# A minibinder against UPF0398 protein lhv_1265

Our target is UPF0398 protein lhv_1265 from Lactobacillus helveticus.

Target sequence: MQRLWVTGYRSYELNVFGDKDPKIIIIKYALKNYFKGLLENDQLDWIITGANLGVEQWTAEVGLELGQKYPLRTSIMIPYEKFADRWNENNQTKFLNLKERVDFFASTSNLPYQNPVQLRNYQNFMLQHTDRALMVYDTEHPGKSKYDYNLIQKYQKAEEYPLDLIDFYDLQDVAEEYQEAHQRNYFSE

Starting minibinder: MSYEEILEDAERLERELDEIDKADPEDVREGDDEIQETKARMRLNVKIIRRRVRRLETGSSEDPAEDARRIRESYESLKALAERLKRLRARRQ

The predicted pose of the binder on its target:
Amino acid sequence: MQRLWVTGYRSYELNVFGDKDPKIIIIKYALKNYFKGLLENDQLDWIITGANLGVEQWTAEVGLELGQKYPLRTSIMIPYEKFADRWNENNQTKFLNLKERVDFFASTSNLPYQNPVQLRNYQNFMLQHTDRALMVYDTEHPGKSKYDYNLIQKYQKAEEYPLDLIDFYDLQDVAEEYQEAHQRNYFSE
Amino acid sequence: MSYEEILEDAERLERELDEIDKADPEDVREGDDEIQETKARMRLNVKIIRRRVRRLETGSSEDPAEDARRIRESYESLKALAERLKRLRARRQ
Repeated sequence: MQRLWVTGYRSYELNVFGDKDPKIIIIKYALKNYFKGLLENDQLDWIITGANLGVEQWTAEVGLELGQKYPLRTSIMIPYEKFADRWNENNQTKFLNLKERVDFFASTSNLPYQNPVQLRNYQNFMLQHTDRALMVYDTEHPGKSKYDYNLIQKYQKAEEYPLDLIDFYDLQDVAEEYQEAHQRNYFSE
Repeated sequence: MSYEEILEDAERLERELDEIDKADPEDVREGDDEIQETKARMRLNVKIIRRRVRRLETGSSEDPAEDARRIRESYESLKALAERLKRLRARRQ
């Protein structure tokens, strides 16, 4: 059983404010390539992610898409109840649609947000219920997921827990690869 | 207002955002999506203003009239976002 924790930048940290931003396409393409690499080697059974706007939700979308072709399951974990209740209507709809579609959905706390202990318990749960992690994250450009990065590094001092990063240099390479692949699909010119 | 005065005000607002983040680290980690987006849009407008004012000051602008227009547009957006942030934060417990 190979369980991958995926997290990274929130959409607003990438200046992604709408659903048509080309950065979404590139990041999802990078995630899909990474997951396909593991799937084709029988090294991925579960994707486990959070519900934050950005990398986590895009991961869930990619995982659900790949689950139609591969024996892959996707889980969303949230750190507290009513996680998206203060979000705008459009973002609440996106959250609820994913919640209904993923193979597993749960909260690590049975209460709404009260204090940071709930976030730490969530992170420990994610570490204890996964075998490795992937982050869309660049250490030279810290964001909210720096806390996940730092906790994983601390965990790695005592446990074998692989971590892969997709940083901005990697994303630039993926953008070039995507452009070449999809221009080949164009009729002429 | 001069472009220098616009930049000074934009940078003042950026420092206010920095102080908000320092005063509430939990807001930085697990904020309301609208609050976090508003902050991010403000920071983006400050960057745009800073970059375009620099172009005008150094004489490196390829289109000074367009740079001037974008500075003013970004500043109006920044002010509206600052008011929005105040409203969103007032509604938060």

Every structure and every change in binding here is a computer prediction, with nothing measured at the bench.

## The loop and the start of helix 2

We begin with V28→A + E37→S. In the binder's loop, V28 makes a backbone hydrogen bond to target K144, while E37, on helix 2, rests against target F17. The mutant ranks far lower and cannot be placed reliably on the target. Losing the F17 contact may matter, but either substitution could be responsible.

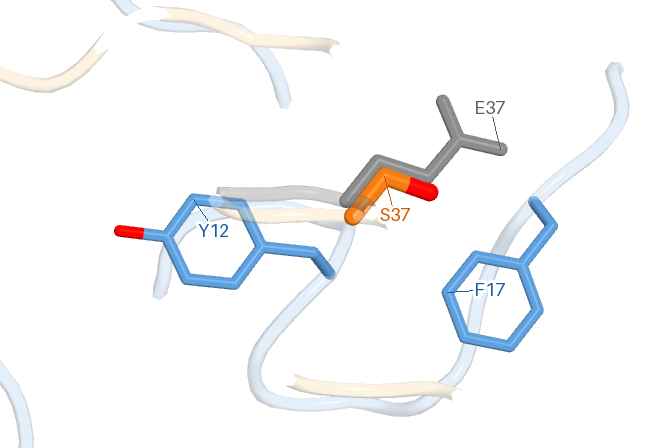
E37→S beside target Y12 and F17, with the old side chain in gray, the new one in orange and target residues in blue. Each close-up shows one of several predicted models, with close polar atoms joined by dashes; some don't hold up in repeat predictions, and the text doesn't count them.

Now take E30→W + Q36→I. Binder E30 forms a salt bridge with target R10 and touches L119, and binder Q36 lies against target Y12. The predicted loss is large, again without a trustworthy pose. Perhaps bulky hydrophobic groups fit poorly where these polar side chains sit.

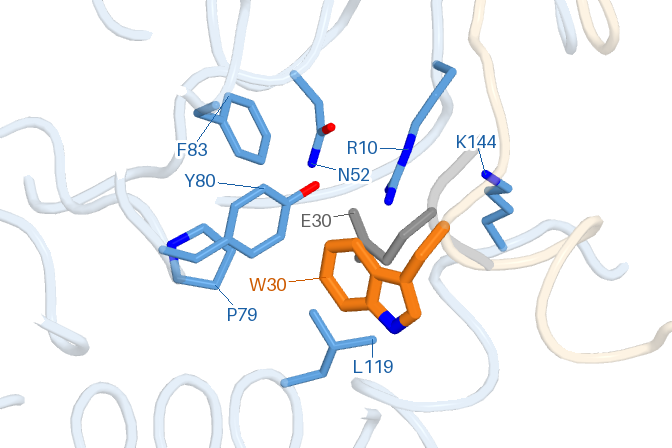
E30→W, with target residues including R10, L119 and K144.

Next comes E34→Y + R91→Y. E34, on helix 2, touches target N88, while R91, on helix 3, has no regular partner. This ranks much worse, and the complex is too uncertain to show why. The starting sequence remains our working design.

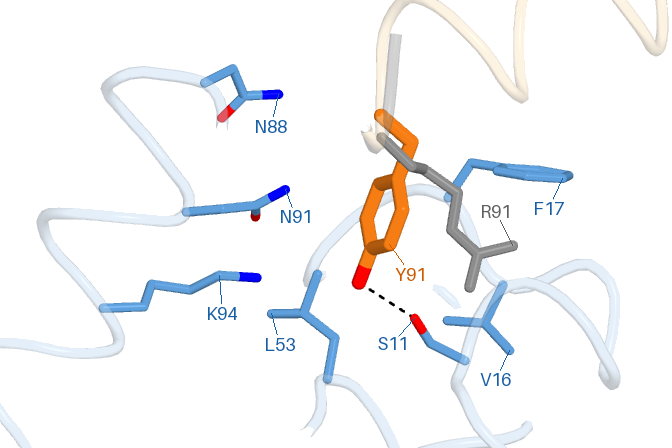
R91→Y, with the old binder overlaid on the new pose and target residues including F17, N88 and N91.

What about G31→P + Q36→D? In the loop, G31 only grazes target K144, and Q36 leans on target Y12. Predicted affinity increases, and both substitutions enter the working design.

The binder shifts. P31 settles against target Y113, and D36 keeps the Y12 contact while forming a salt bridge with target K144. Binder D33 gains a hydrogen bond to Y12, as the loop gives up hydrogen bonds to Y113 and K144. Proline may stiffen the loop while aspartate answers the lysine's charge, though we cannot separate their contributions.

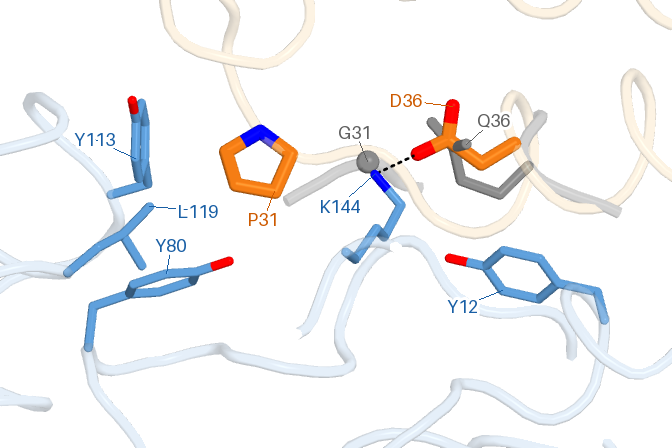
G31→P + Q36→D, with target residues including Y12, Y113 and K144.

From there we try E26→M + R51→K. Loop residue E26 now lies against target Y147 and hydrogen bonds to it, while R51, on helix 2, just brushes target E189. The ranking hardly moves, so neither is kept. M26 touches target K144 instead, and K51 has no lasting contact. The bond to Y147 seems dispensable.

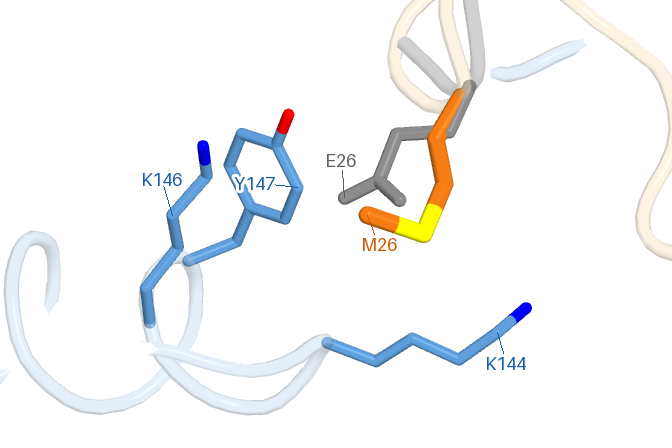
E26→M near target K144, K146 and Y147.

## Around target Y12, W87 and Y113

Consider D33→Y + K47→H, both on helix 2. D33 hydrogen bonds to target Y12 and W87, whereas K47 has no consistent contact. Predicted affinity is about the same, and the working design stands. Y33 packs against target Y12, L53 and W87, so added hydrophobic contact may offset the hydrogen bonds it gives up.

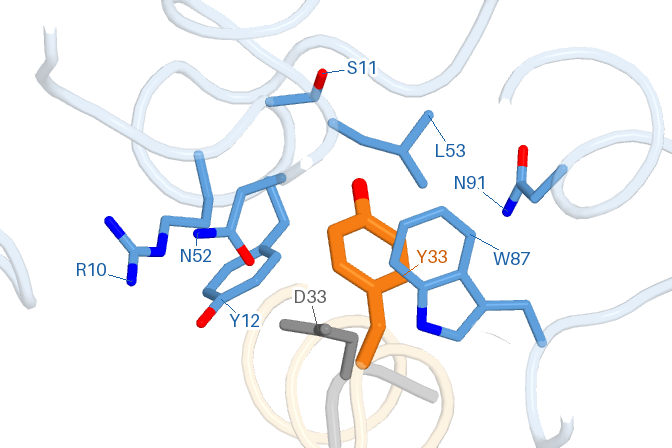
D33→Y among target residues including Y12, L53 and W87.

D36→E lengthens the binder side chain that touches target Y12 and pairs with K144. This mutant ranks lower. E36 still meets both residues, but the salt bridge is gone. Since the charge is unchanged, the likely issue is geometry, with the shorter aspartate placing its carboxylate better.

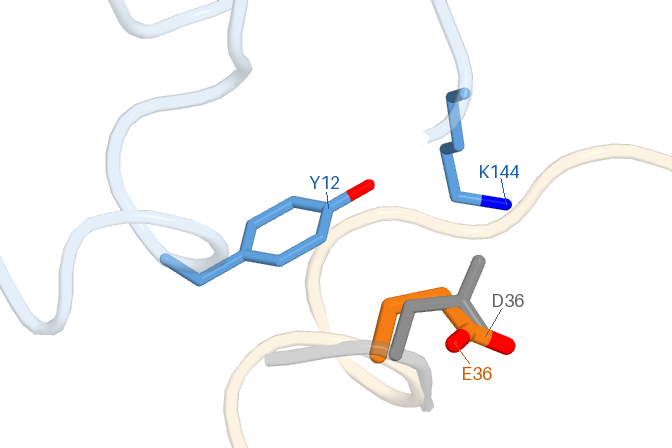
D36→E with target Y12 and K144.

With D33→Q, we return to the binder aspartate bonded to target Y12 and W87. The result is a predicted gain, and Q33 is carried forward. It nestles against target Y12, L53 and W87. A longer, uncharged side chain probably suits this largely hydrophobic patch, while its amide tip remains available for polar partners.

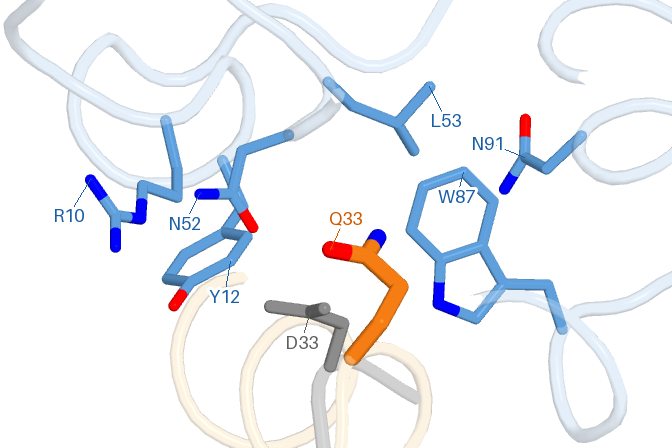
D33→Q, with target residues including Y12, L53, W87 and N91.

Now for E30→P + L81→S. In the current pose, binder E30 forms a salt bridge with target R86 and touches Y113. L81, on helix 3, does not engage the target steadily. The mutant ranks slightly higher, and both substitutions join the working design.

P30 keeps the Y113 contact without the salt bridge. Binder A40 regains contact with target F17, and binder R91 gains a backbone hydrogen bond to target R86. Adjacent prolines may steady the loop, but S81 could share in this small effect.

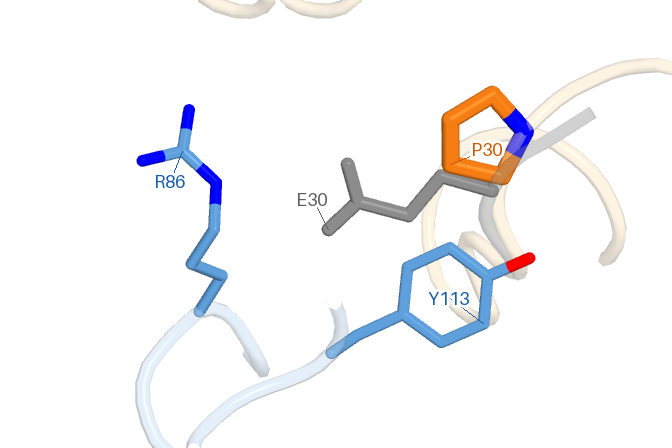
E30→P beside target R86 and Y113.

Q33→E + E34→Q swaps an amide and an acid on helix 2. Q33 sits against target L53 and W87 and hydrogen bonds to N91. E34 lies along target W87 and N88, hydrogen bonding to N88 and N91. Predicted affinity decreases. E33 retains the glutamine's contacts, but Q34 trades its bonds to N88 and N91 for one to the backbone of target R86. Where the charge sits appears to matter.

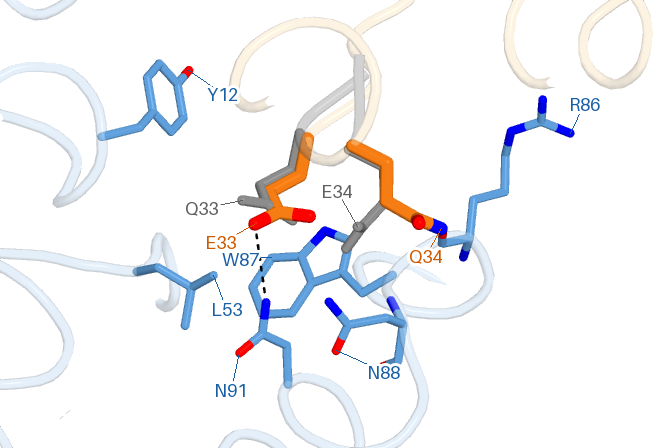
Q33→E + E34→Q, with target residues including R86, W87, N88 and N91.

Suppose we make Q33→F + R91→W, replacing the glutamine bonded to target N91 and the arginine bonded to target R86. The ranking is essentially level, and we keep the working design. F33 contacts target Y12, L53 and W87, and W91 rests on R86 without hydrogen bonds. Aromatic packing may roughly repay the lost polar contacts.

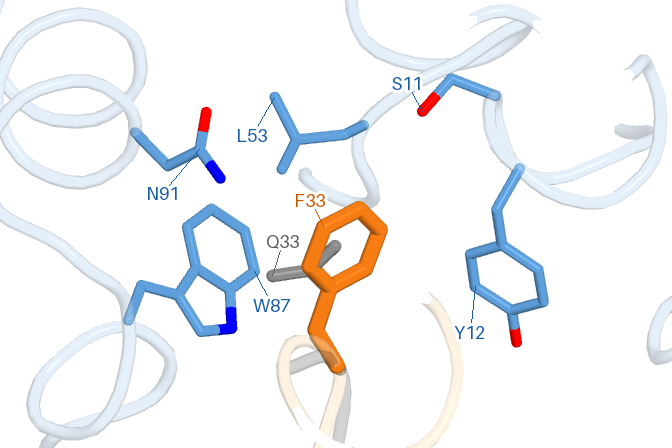
Q33→F among target S11, Y12, L53, W87 and N91.

## Helix 2 along target F17, N88 and N91

In E37→V + R91→W, the binder's old glutamate lies across target Y12 and F17, and its arginine engages target R86. Here we get a large predicted loss. V37 touches the same rings and W91 still meets R86, but hydrogen bonds disappear from binder E34 to target N88 and N91, and from binder D36 to target Y12. Because W91 is tolerated alongside F33, suspicion falls on valine, whose branched shape is unfavorable in helices.

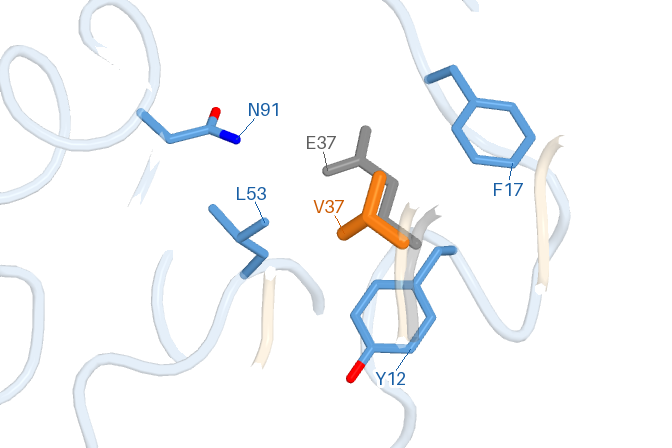
E37→V with target Y12, F17, L53 and N91.

Q33→E alone puts a charge on the binder residue that meets target L53, W87 and N91. It ranks worse. E33 finds a salt bridge with target R10 and a hydrogen bond to Y12, yet its binder neighbors E34 and D36 lose hydrogen bonds. The extra acid may disturb more than it adds, and it could account for the loss in the earlier swap.

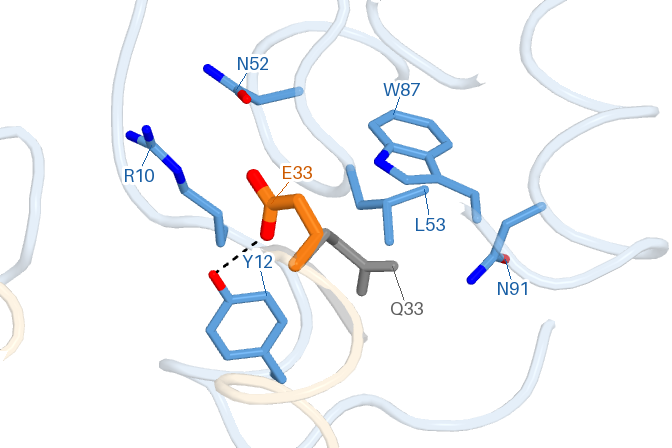
Q33→E, with target residues including R10, Y12 and W87.

E37→L changes only the binder glutamate lying on target Y12 and F17. Predicted affinity decreases. Leucine preserves both contacts, but binder E34 loses its bond to target N91, and binder D36 its bond to Y12. Leucine is comfortable in helices, so helix preference cannot be the whole story here. Glutamate may help keep the nearby polar contacts aligned.

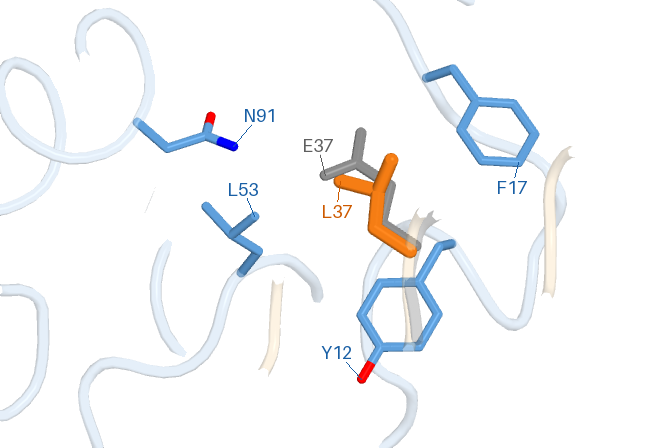
E37→L beside target Y12, F17, L53 and N91.

Then there is E34→Y + L44→S. Binder E34 hydrogen bonds to target N88 and N91, and L44, farther along helix 2, touches target N15 and F17. The mutant ranks far lower, with no dependable placement on the target. A tyrosine ring may be unable to fit where glutamate makes those bonds.

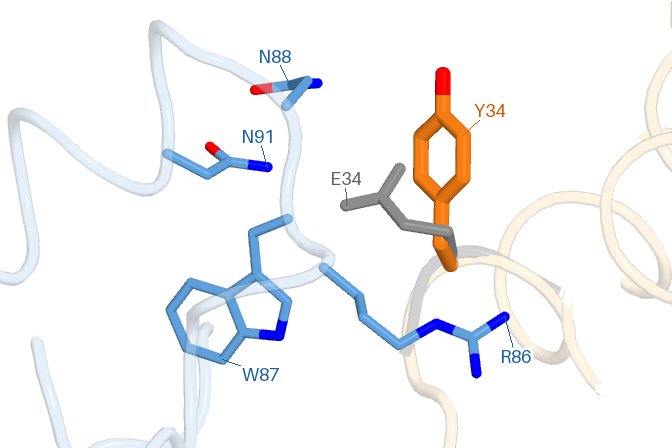
E34→Y with target R86, W87, N88 and N91.

E34→L + R41→W replaces that same glutamate, along with a helix 2 arginine resting on target F17. This is a predicted loss. W41 keeps the F17 contact, but L34 only skims target R86, W87 and N88, and binder R91 loses its hold on R86. Leucine's inability to make side-chain hydrogen bonds is a plausible cause, although W41 may contribute.

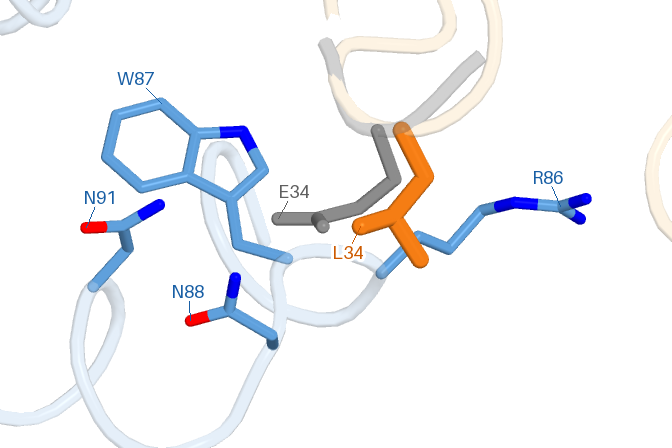
E34→L near target R86, W87, N88 and N91.

And L44→S by itself, shrinking the binder residue that meets target N15 and F17? Predicted affinity is little changed, so the working design keeps leucine. S44 still reaches F17. This tolerance points to Y34 as the likely cause of the large loss when the two are combined.

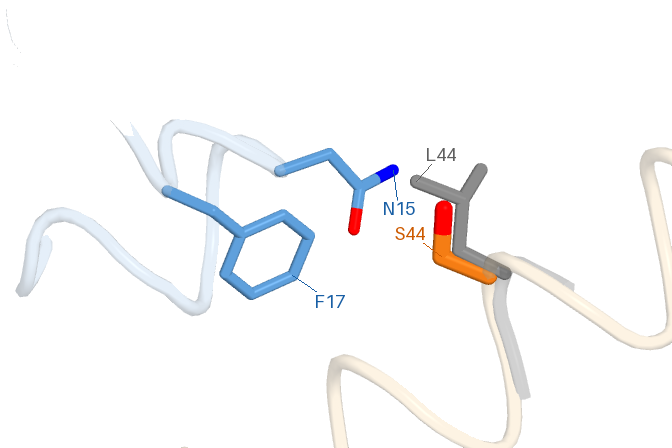
L44→S beside target N15 and F17.

## The whole interface

The best design overall carries E30→P + G31→P + D33→Q + Q36→D + L81→S. It ranks far higher than the start, and its interface is predicted with confidence.

Final sequence: MSYEEILEDAERLERELDEIDKADPEDVRPPDQEIDETKARMRLNVKIIRRRVRRLETGSSEDPAEDARRIRESYESLKASAERLKRLRARRQ

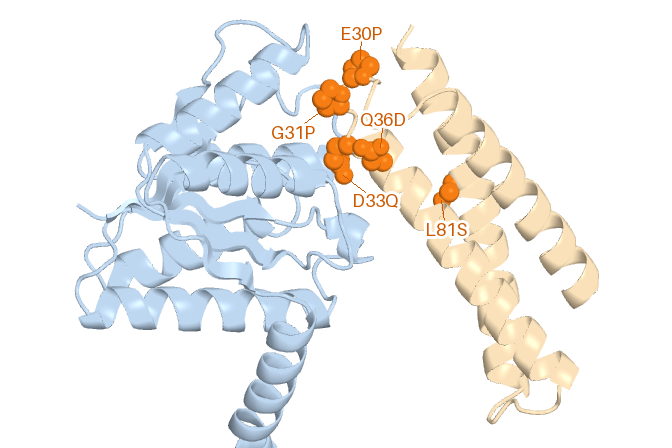
The final complex, with the target in pale blue, the binder in pale orange and side chains that differ from the start as orange spheres.

So what does this target want? The predictions favor an interface carried by the early part of binder helix 2. At position 33, they favor an uncharged side chain that reaches target L53 and W87, with glutamine also bonding to target N91. Aromatic rings there bring no gain in the pairs tried, and both acids rank below glutamine. They favor glutamate at 34 for hydrogen bonds to target N88 and N91, the short aspartate at 36 for target K144 and Y12, and glutamate at 37 across target Y12 and F17.

Around that core, the favored design sets loop prolines 30 and 31 against target Y113, though neither is tested alone. Binder positions 26 and 44 look more forgiving.

The predictions argue against tyrosine and probably leucine at 34, a longer acid at 36, and leucine or probably valine at 37. Above all, they favor preserving the polar contacts of binder E34 and D36, which can slip even when a substituted neighbor keeps its own partners.